# Fitting an antibody to a hemerythrin surface

The surface this antibody Fv covers is mostly helical, with a short glycine-rich loop at one edge and nonpolar side chains lying among polar and charged ones. It belongs to a hemerythrin HHE cation-binding protein from Chromatiales.

Target sequence: MQTIQDFFTHDHRDCDHRLADLETSVADKDWAAAENACVQFQHDLERHLQREETLLFPAIETFTGSSGGPTEVMRREHDQMRALLADVRDTLARQEVDACLGNIETLMTLIQLHNVKEEQILYPMADKHLSGQRDALMDQVRTLAPA

Starting binder: VH: QVQLQESGPGLVAPSQSLSITCTVSGFSLTSYTVNWVRQPPGKGLEWLGMISTGGTAYYNSALKSRLSISKDNSKSQVFLKMNSLHTDDTARYYCARMYIASLDYWGQGTTVTVSS VL: DIVLTQSPASLSASVGETVTITCRASGNIDYIVAWYQQKQGKSPQLLVYYTSFLEDGVPSRFSGSGSGTQYSLKINSLQPDDFGSYYCQHFDVKITFGGGTKLEIK

Co-folded model of the target and the binder:
Amino acid sequence: MQTIQDFFTHDHRDCDHRLADLETSVADKDWAAAENACVQFQHDLERHLQREETLLFPAIETFTGSSGGPTEVMRREHDQMRALLADVRDTLARQEVDACLGNIETLMTLIQLHNVKEEQILYPMADKHLSGQRDALMDQVRTLAPA
Amino acid sequence: QVQLQESGPGLVAPSQSLSITCTVSGFSLTSYTVNWVRQPPGKGLEWLGMISTGGTAYYNSALKSRLSISKDNSKSQVFLKMNSLHTDDTARYYCARMYIASLDYWGQGTTVTVSS
Amino acid sequence: DIVLTQSPASLSASVGETVTITCRASGNIDYIVAWYQQKQGKSPQLLVYYTSFLEDGVPSRFSGSGSGTQYSLKINSLQPDDFGSYYCQHFDVKITFGGGTKLEIK
């Protein structure tokens, strides 16, 4: 049986690989590859965020009894990621190498710190508290189409 | 049953090195991180360091130059080494398992006395 | 590095009273707080993780709360078994402990 932690940690690694491909392409000034990598990263990141925001976080909020706790922090950081990705896209479209790499580095740091909190705390907590609902939740997560 | 048990030397002379072994059972060192914590007599808890599931060690910044943490996953053992001992290193030394950013199981600890 | 300041350092109370122990952080710690009980001569035992979740087997008279830099452990209707030392803890790759609170019977 696949755990919440296993699934979502794998999702994080997939997003990490996409962002690393984007960084490499921008550093090499391979603009066609960079644009393709950015589209793939944006697609994978947004699907990951939607899985959390629409399915996982509401399930967590049920056992915490509040939307103003840990999931509020995660949702705020998700919005920061979207804003930073917009900055990456703007500088990529202008082919501004140094600015784009700076924005990518800032985004990578935010994602890494965010992922530690989810992987070490929130996902294990969800697996512990949602064990009776896990299979049904994960079926919905796997089939979720991006909005 | 999750268990952790520390084994150390008891009495050690100043300037020598300390080696403590934490033997674990009921969980895998590839799945959980283990932390070292000490407590001087009558004082509070002081974190020493940890070793990640992947084998990367992290240390208390004030003690980093004297500490080494390693593990042997196949023997279910985690090792603490501390060099250049002082008498104020006298403490009870614990190993503990981390889960959800918290230390959910602790060994009973082993007392180390640093004295001539 | 985050510093945790625990107060009070020592507290006397009677069986049946309600007490509150506080843990103040030098910066925002985002609910990543645990609380431990340590009885004389014993290893610490986890009571509360992630601010407010009780570890299995911990009586419901214990509760944790807080946000930002201010966190608390509350013990309702003190029992004889509740006397001992209490520590708060934060995790950010490294672990930091509060200085402890000794809870003694009055």

All structures and outcomes here are computed, with each change judged from a predicted interface and nothing measured. Binder residues carry HC (heavy chain) or LC (light chain), and unprefixed residues are the target's. Numbering runs sequentially along each chain, not by an antibody scheme. Each step alters the reference, the best design so far.

## Around the target's P124 and M125

HC I100, in CDR-H3, rests against I121, P124 and M125. Is HC I100->M affinity-enhancing, affinity-reducing or neutral? It is predicted to reduce affinity. No reliable pose emerges. Methionine is also nonpolar, so the patch may prefer the compact, branched shape of isoleucine.

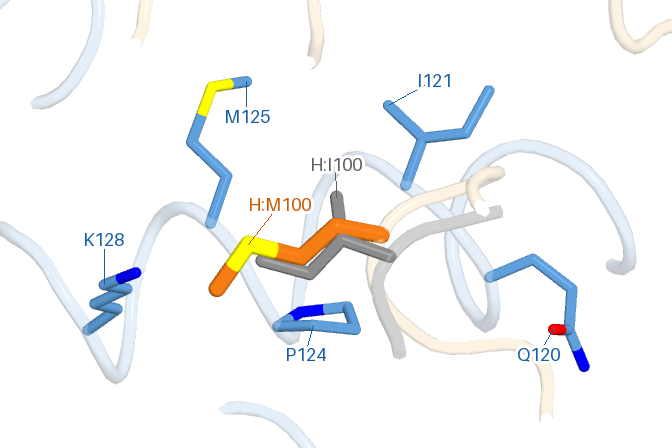
HC I100->M beside target I121, P124 and M125, with the old side chain gray, the new one orange and target residues blue. These views use one predicted model apiece and draw its polar contacts as dashes; the text counts only contacts that most of the models share.

The framework residue LC Y49 lies on M125 and hydrogen-bonds to H129. Does LC Y49->F tend to improve or spoil binding? It spoils predicted binding badly, and the complex cannot be modelled with confidence. Only a hydroxyl has been removed, which suggests that the bond to H129 helps locate the binder.

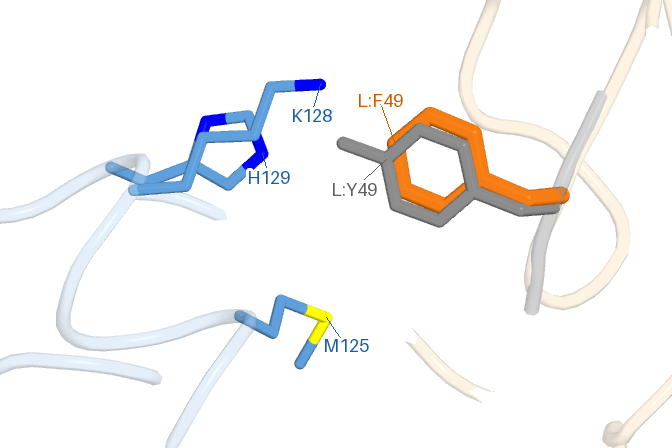
LC Y49->F near target M125, K128 and H129.

HC Y99 touches P124, while LC F53 spreads across F63, T64, M125 and H129. Does HC Y99->N + LC F53->I strengthen the binder's hold? No, modelled binding gets weaker, and the pose becomes uncertain. Two aromatic rings disappear together, so neither can be blamed alone.

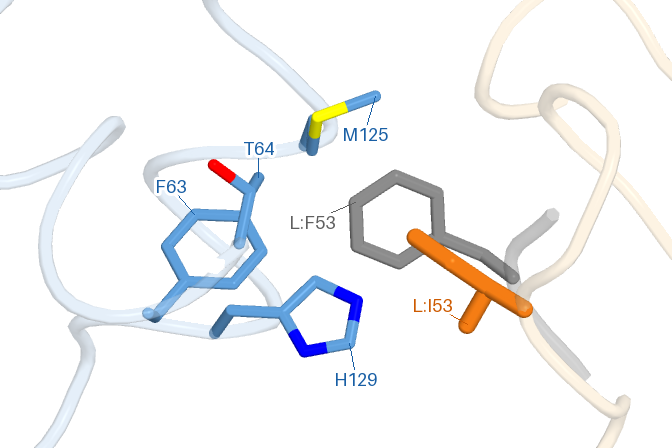
LC F53->I near target F63, T64, M125 and H129.

## The helix bearing K117, Q120 and I121

LC I32, in CDR-L1, contacts I121. What does LC I32->R do to affinity? It has no discernible predicted effect. Arginine still lies against I121, but brings its positive charge near K117, and LC D30 loses its salt bridge to that lysine. New contacts from HC A101 and LC F91 around Q120 may offset the cost. The starting design remains the reference.

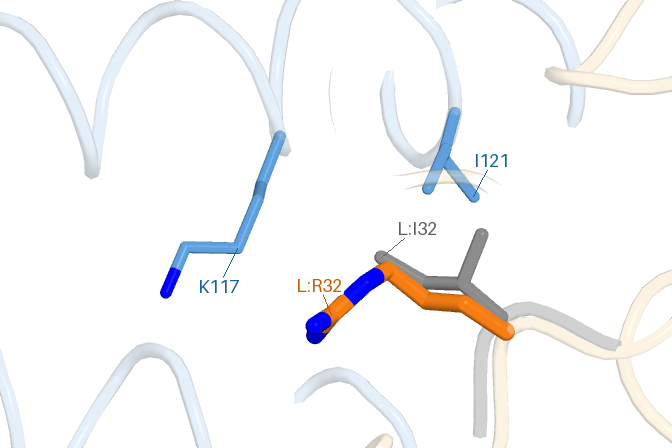
LC I32->R near target K117 and I121.

Back in CDR-H3, HC Y99 leans on P124. How would you classify HC Y99->G? It is predicted to be strongly affinity-enhancing, and becomes the reference. Glycine only grazes Q120 and P124, but the pose shifts: HC S31 hydrogen-bonds to Q5 and D6, HC Y32 meets Q5, and HC I100 and HC A101 come off I121. Removing the ring may let the loop settle more comfortably. Asparagine gave no such benefit, though it came with another change.

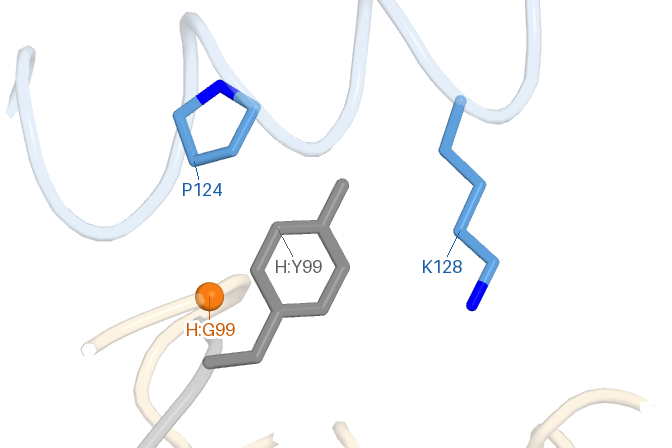
HC Y99->G near target P124 and K128.

In this pose, HC M98 contacts Q120, and LC F53 lies against F63 and H129. Is HC M98->H + LC F53->H likely to help or harm binding? It seems to do neither in the prediction, and is not kept. HC H98 adds a hydrogen bond to Q120, while LC H53 scarcely reaches F63. A small gain and a small loss may cancel.

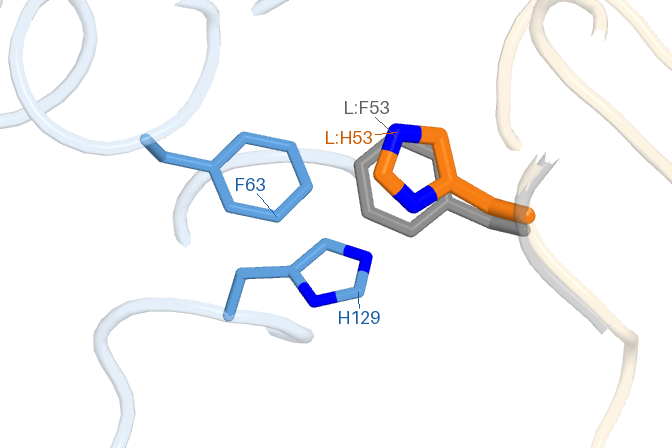
LC F53->H near target F63 and H129.

HC S31 bonds to Q5 and D6, and LC F91 sits on Q120 and I121. Does HC S31->H + LC F91->K tighten the grip? No, predicted binding is much weaker, with no dependable pose. Placing a charge against nonpolar I121 could be costly, but the replacement of the serine may also contribute.

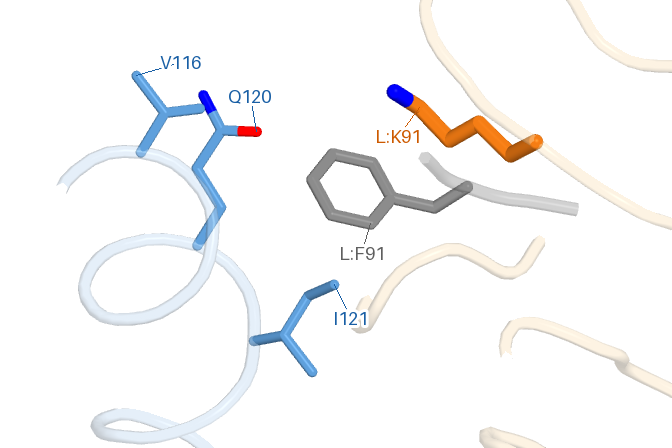
LC F91->K near target V116, Q120 and I121.

LC I32 now only brushes I121, while LC Y49 contacts K128 and bonds to H129. How does LC I32->S + LC Y49->D affect affinity? Computed affinity falls sharply. The binder adopts a different pose, with the serine making no lasting contact and the aspartate lying against M125. Losing the H129 bond is a plausible cause, though the two changes cannot be separated.

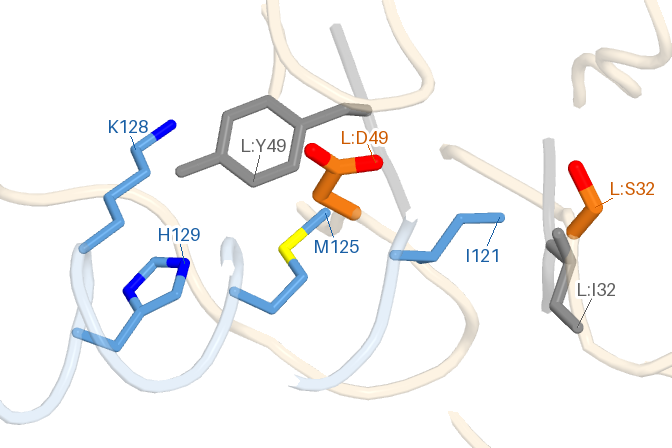
LC I32->S + LC Y49->D near target I121, M125, K128 and H129.

## The patch by V73 and M74, and the heavy-chain edge

HC T30 makes glancing contact with T9, as LC D92 does with K117. Does HC T30->Y + LC D92->W enhance affinity, reduce it or leave it alone? It enhances predicted affinity, and both changes enter the reference. HC Y30 still hardly meets T9, but LC W92 covers V73, M74, K117 and I121. A broad ring suits these nonpolar groups and the lysine's hydrocarbon stem, making tryptophan the likelier contributor, although it is not isolated here.

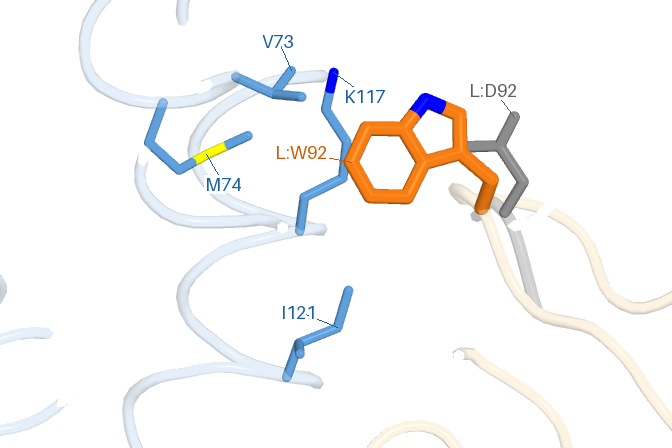
LC D92->W among target V73, M74, K117 and I121.

HC G54 just reaches R13, and LC W92 covers the patch just described. Would HC G54->S + LC W92->D improve binding or spoil it? It tends to spoil modelled binding. Serine settles against R13, but aspartate keeps only a faint touch on K117. HC M50 and HC Y58 also lose V116, and LC V93 loses K117. The cost may come from this wider loosening as well as the missing ring.

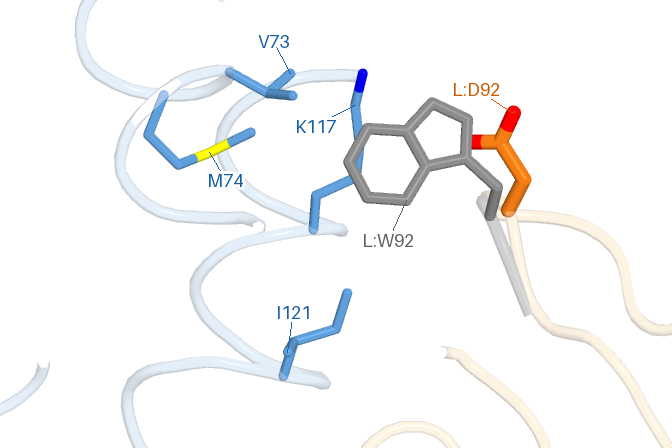
LC W92->D near target V73, M74, K117 and I121.

HC G54 is still at the fringe of R13, with LC F53 against F63 and H129. Does HC G54->L + LC F53->M give a stronger hold? No, predicted binding stays roughly where it was, and the reference stands. Leucine contacts R13 and methionine keeps both of the ring's partners, so a flexible nonpolar chain seems adequate there. The light chain gains contacts elsewhere while the heavy chain gives up Q5 and D6.

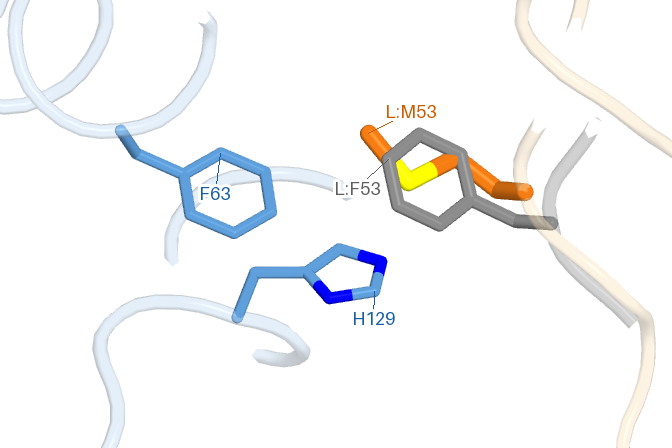
LC F53->M near target F63 and H129.

## Tyrosines facing H129 and V116

LC Y49 retains its hydrogen bond to H129. What is the effect of LC Y49->N on affinity? Predicted affinity decreases. Asparagine can form hydrogen bonds, but here it finds no stable partner on the target. Together with the phenylalanine and aspartate variants, this suggests that the position needs both tyrosine's reach and its hydroxyl.

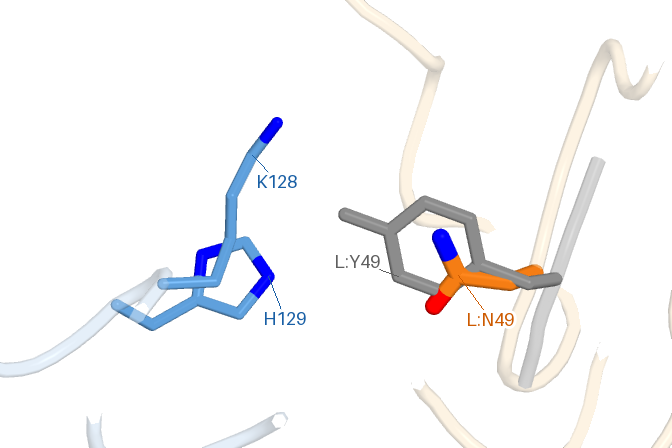
LC Y49->N near target K128 and H129.

HC Y58, in CDR-H2, rests on L113 and V116. In which class does HC Y58->S belong? It is predicted to be strongly affinity-reducing. Serine falls out of steady contact, and LC V93 also loses V116 and K117. The ring probably covers this nonpolar patch and supports the neighbouring light-chain loop, which a hydroxyl alone cannot do.

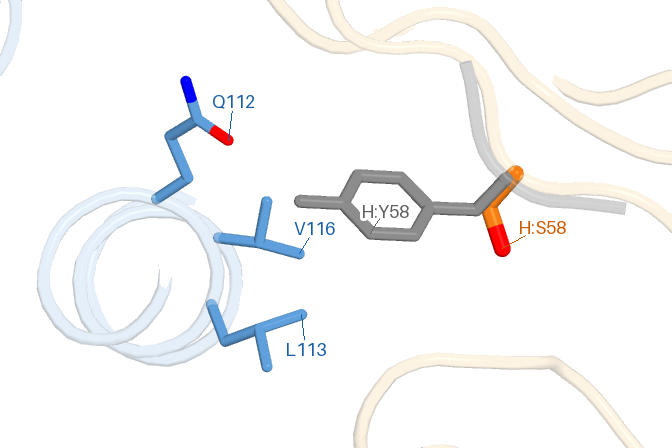
HC Y58->S near target Q112, L113 and V116.

## The glycine-rich loop and its neighbours

LC D30 now has no persistent contact, and LC I32 only skims P70 and I121. Is LC D30->Y + LC I32->V likely to improve or spoil binding? It improves computed binding, and the pair joins the reference. Tyrosine lies over G69, P70 and V73 and hydrogen-bonds to R76, while valine fits against P70 and I121. LC Y31 gains G68 and G69, although the heavy chain lets go of Q5 and D6. Glycines leave backbone exposed, which probably suits flat rings, but neither change can take sole credit.

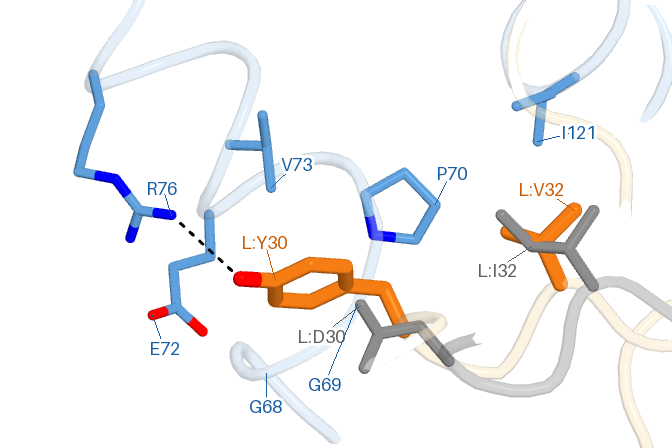
LC D30->Y + LC I32->V near target G69, P70, V73, R76 and I121.

LC W92 now touches P70 as well as V73, M74, K117 and I121. Does LC W92->D, on its own, strengthen the hold? No, modelled binding stays about level, so tryptophan remains. This time aspartate forms a salt bridge with K117, which may repay the lost packing. LC Y30, absent when this change was tried before, also covers V73. The value of the tryptophan seems to depend on its surroundings.

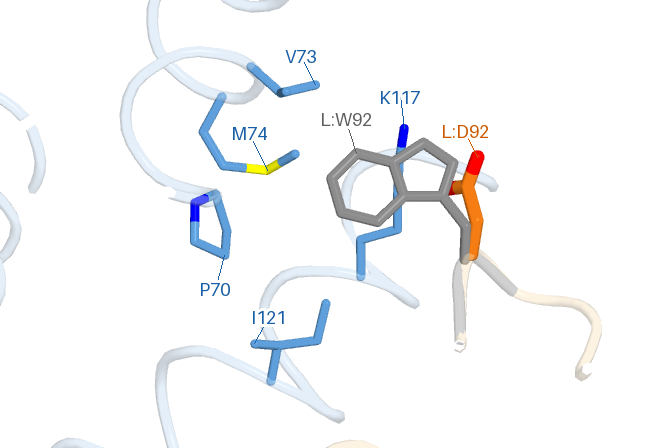
LC W92->D near target P70, V73, M74, K117 and I121.

HC A101 touches I121 and makes a backbone-to-backbone hydrogen bond with Q120, while LC Y31 lies along S66, G68 and G69. What happens to affinity with HC A101->P + LC Y31->Q? It is predicted to drop steeply. Proline contacts I121 and M125, but it has no backbone NH to donate, and the Q120 bond is gone. Glutamine keeps only a light touch on S66. HC I100 also loses P124, and LC F53 loses F63. Either change could be responsible.

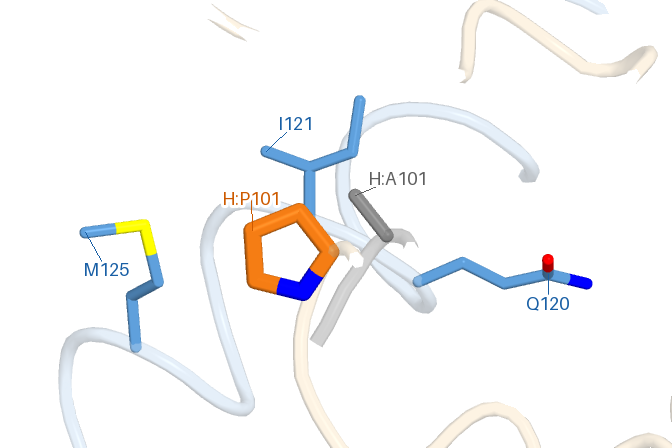
HC A101->P near target Q120, I121 and M125.

## What this target wants

The best design carries HC T30->Y + HC Y99->G + LC D30->Y + LC I32->V + LC D92->W. Its interface is modelled with confidence, and it is predicted to bind far better than the start.

Final binder: VH: QVQLQESGPGLVAPSQSLSITCTVSGFSLYSYTVNWVRQPPGKGLEWLGMISTGGTAYYNSALKSRLSISKDNSKSQVFLKMNSLHTDDTARYYCARMGIASLDYWGQGTTVTVSS VL: DIVLTQSPASLSASVGETVTITCRASGNIYYVVAWYQQKQGKSPQLLVYYTSFLEDGVPSRFSGSGSGTQYSLKINSLQPDDFGSYYCQHFWVKITFGGGTKLEIK

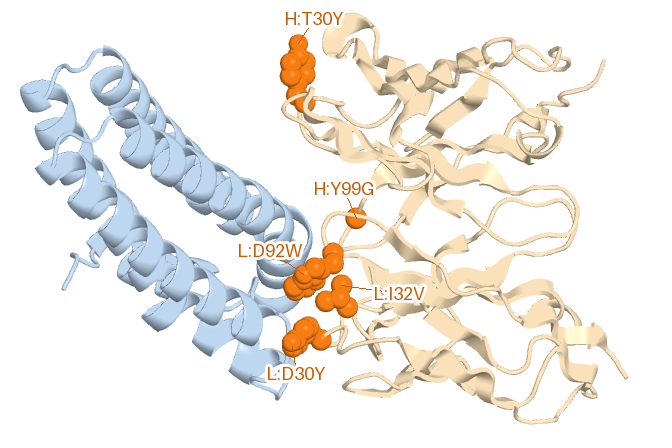
The whole final complex, with the target pale blue, the binder pale orange and side chains that differ from the start shown as orange spheres.

The predictions favor nonpolar cover over the target's P70, V73, I121 and M125, provided by LC Y30, LC V32, LC Y50, LC F91, LC W92 and HC I100. Around that centre, they favor a large ring at HC 58 against V116 and tyrosine at LC 49 to reach H129. Glycine at HC 99 brings the largest predicted gain, apparently by making room. The final model also places LC Y31 along the glycine-rich loop and bonds the HC A101 backbone to Q120, though these were only tested together.

There is some freedom at LC 53, which accepts methionine or histidine in paired changes, and at LC 92, where either broad packing or a salt bridge to K117 serves in the final setting. The predictions argue against replacing LC Y49, shrinking HC Y58 to serine or putting methionine at HC 100. Less certainly, they also discourage lysine at LC 91, proline at HC 101 and glutamine at LC 31.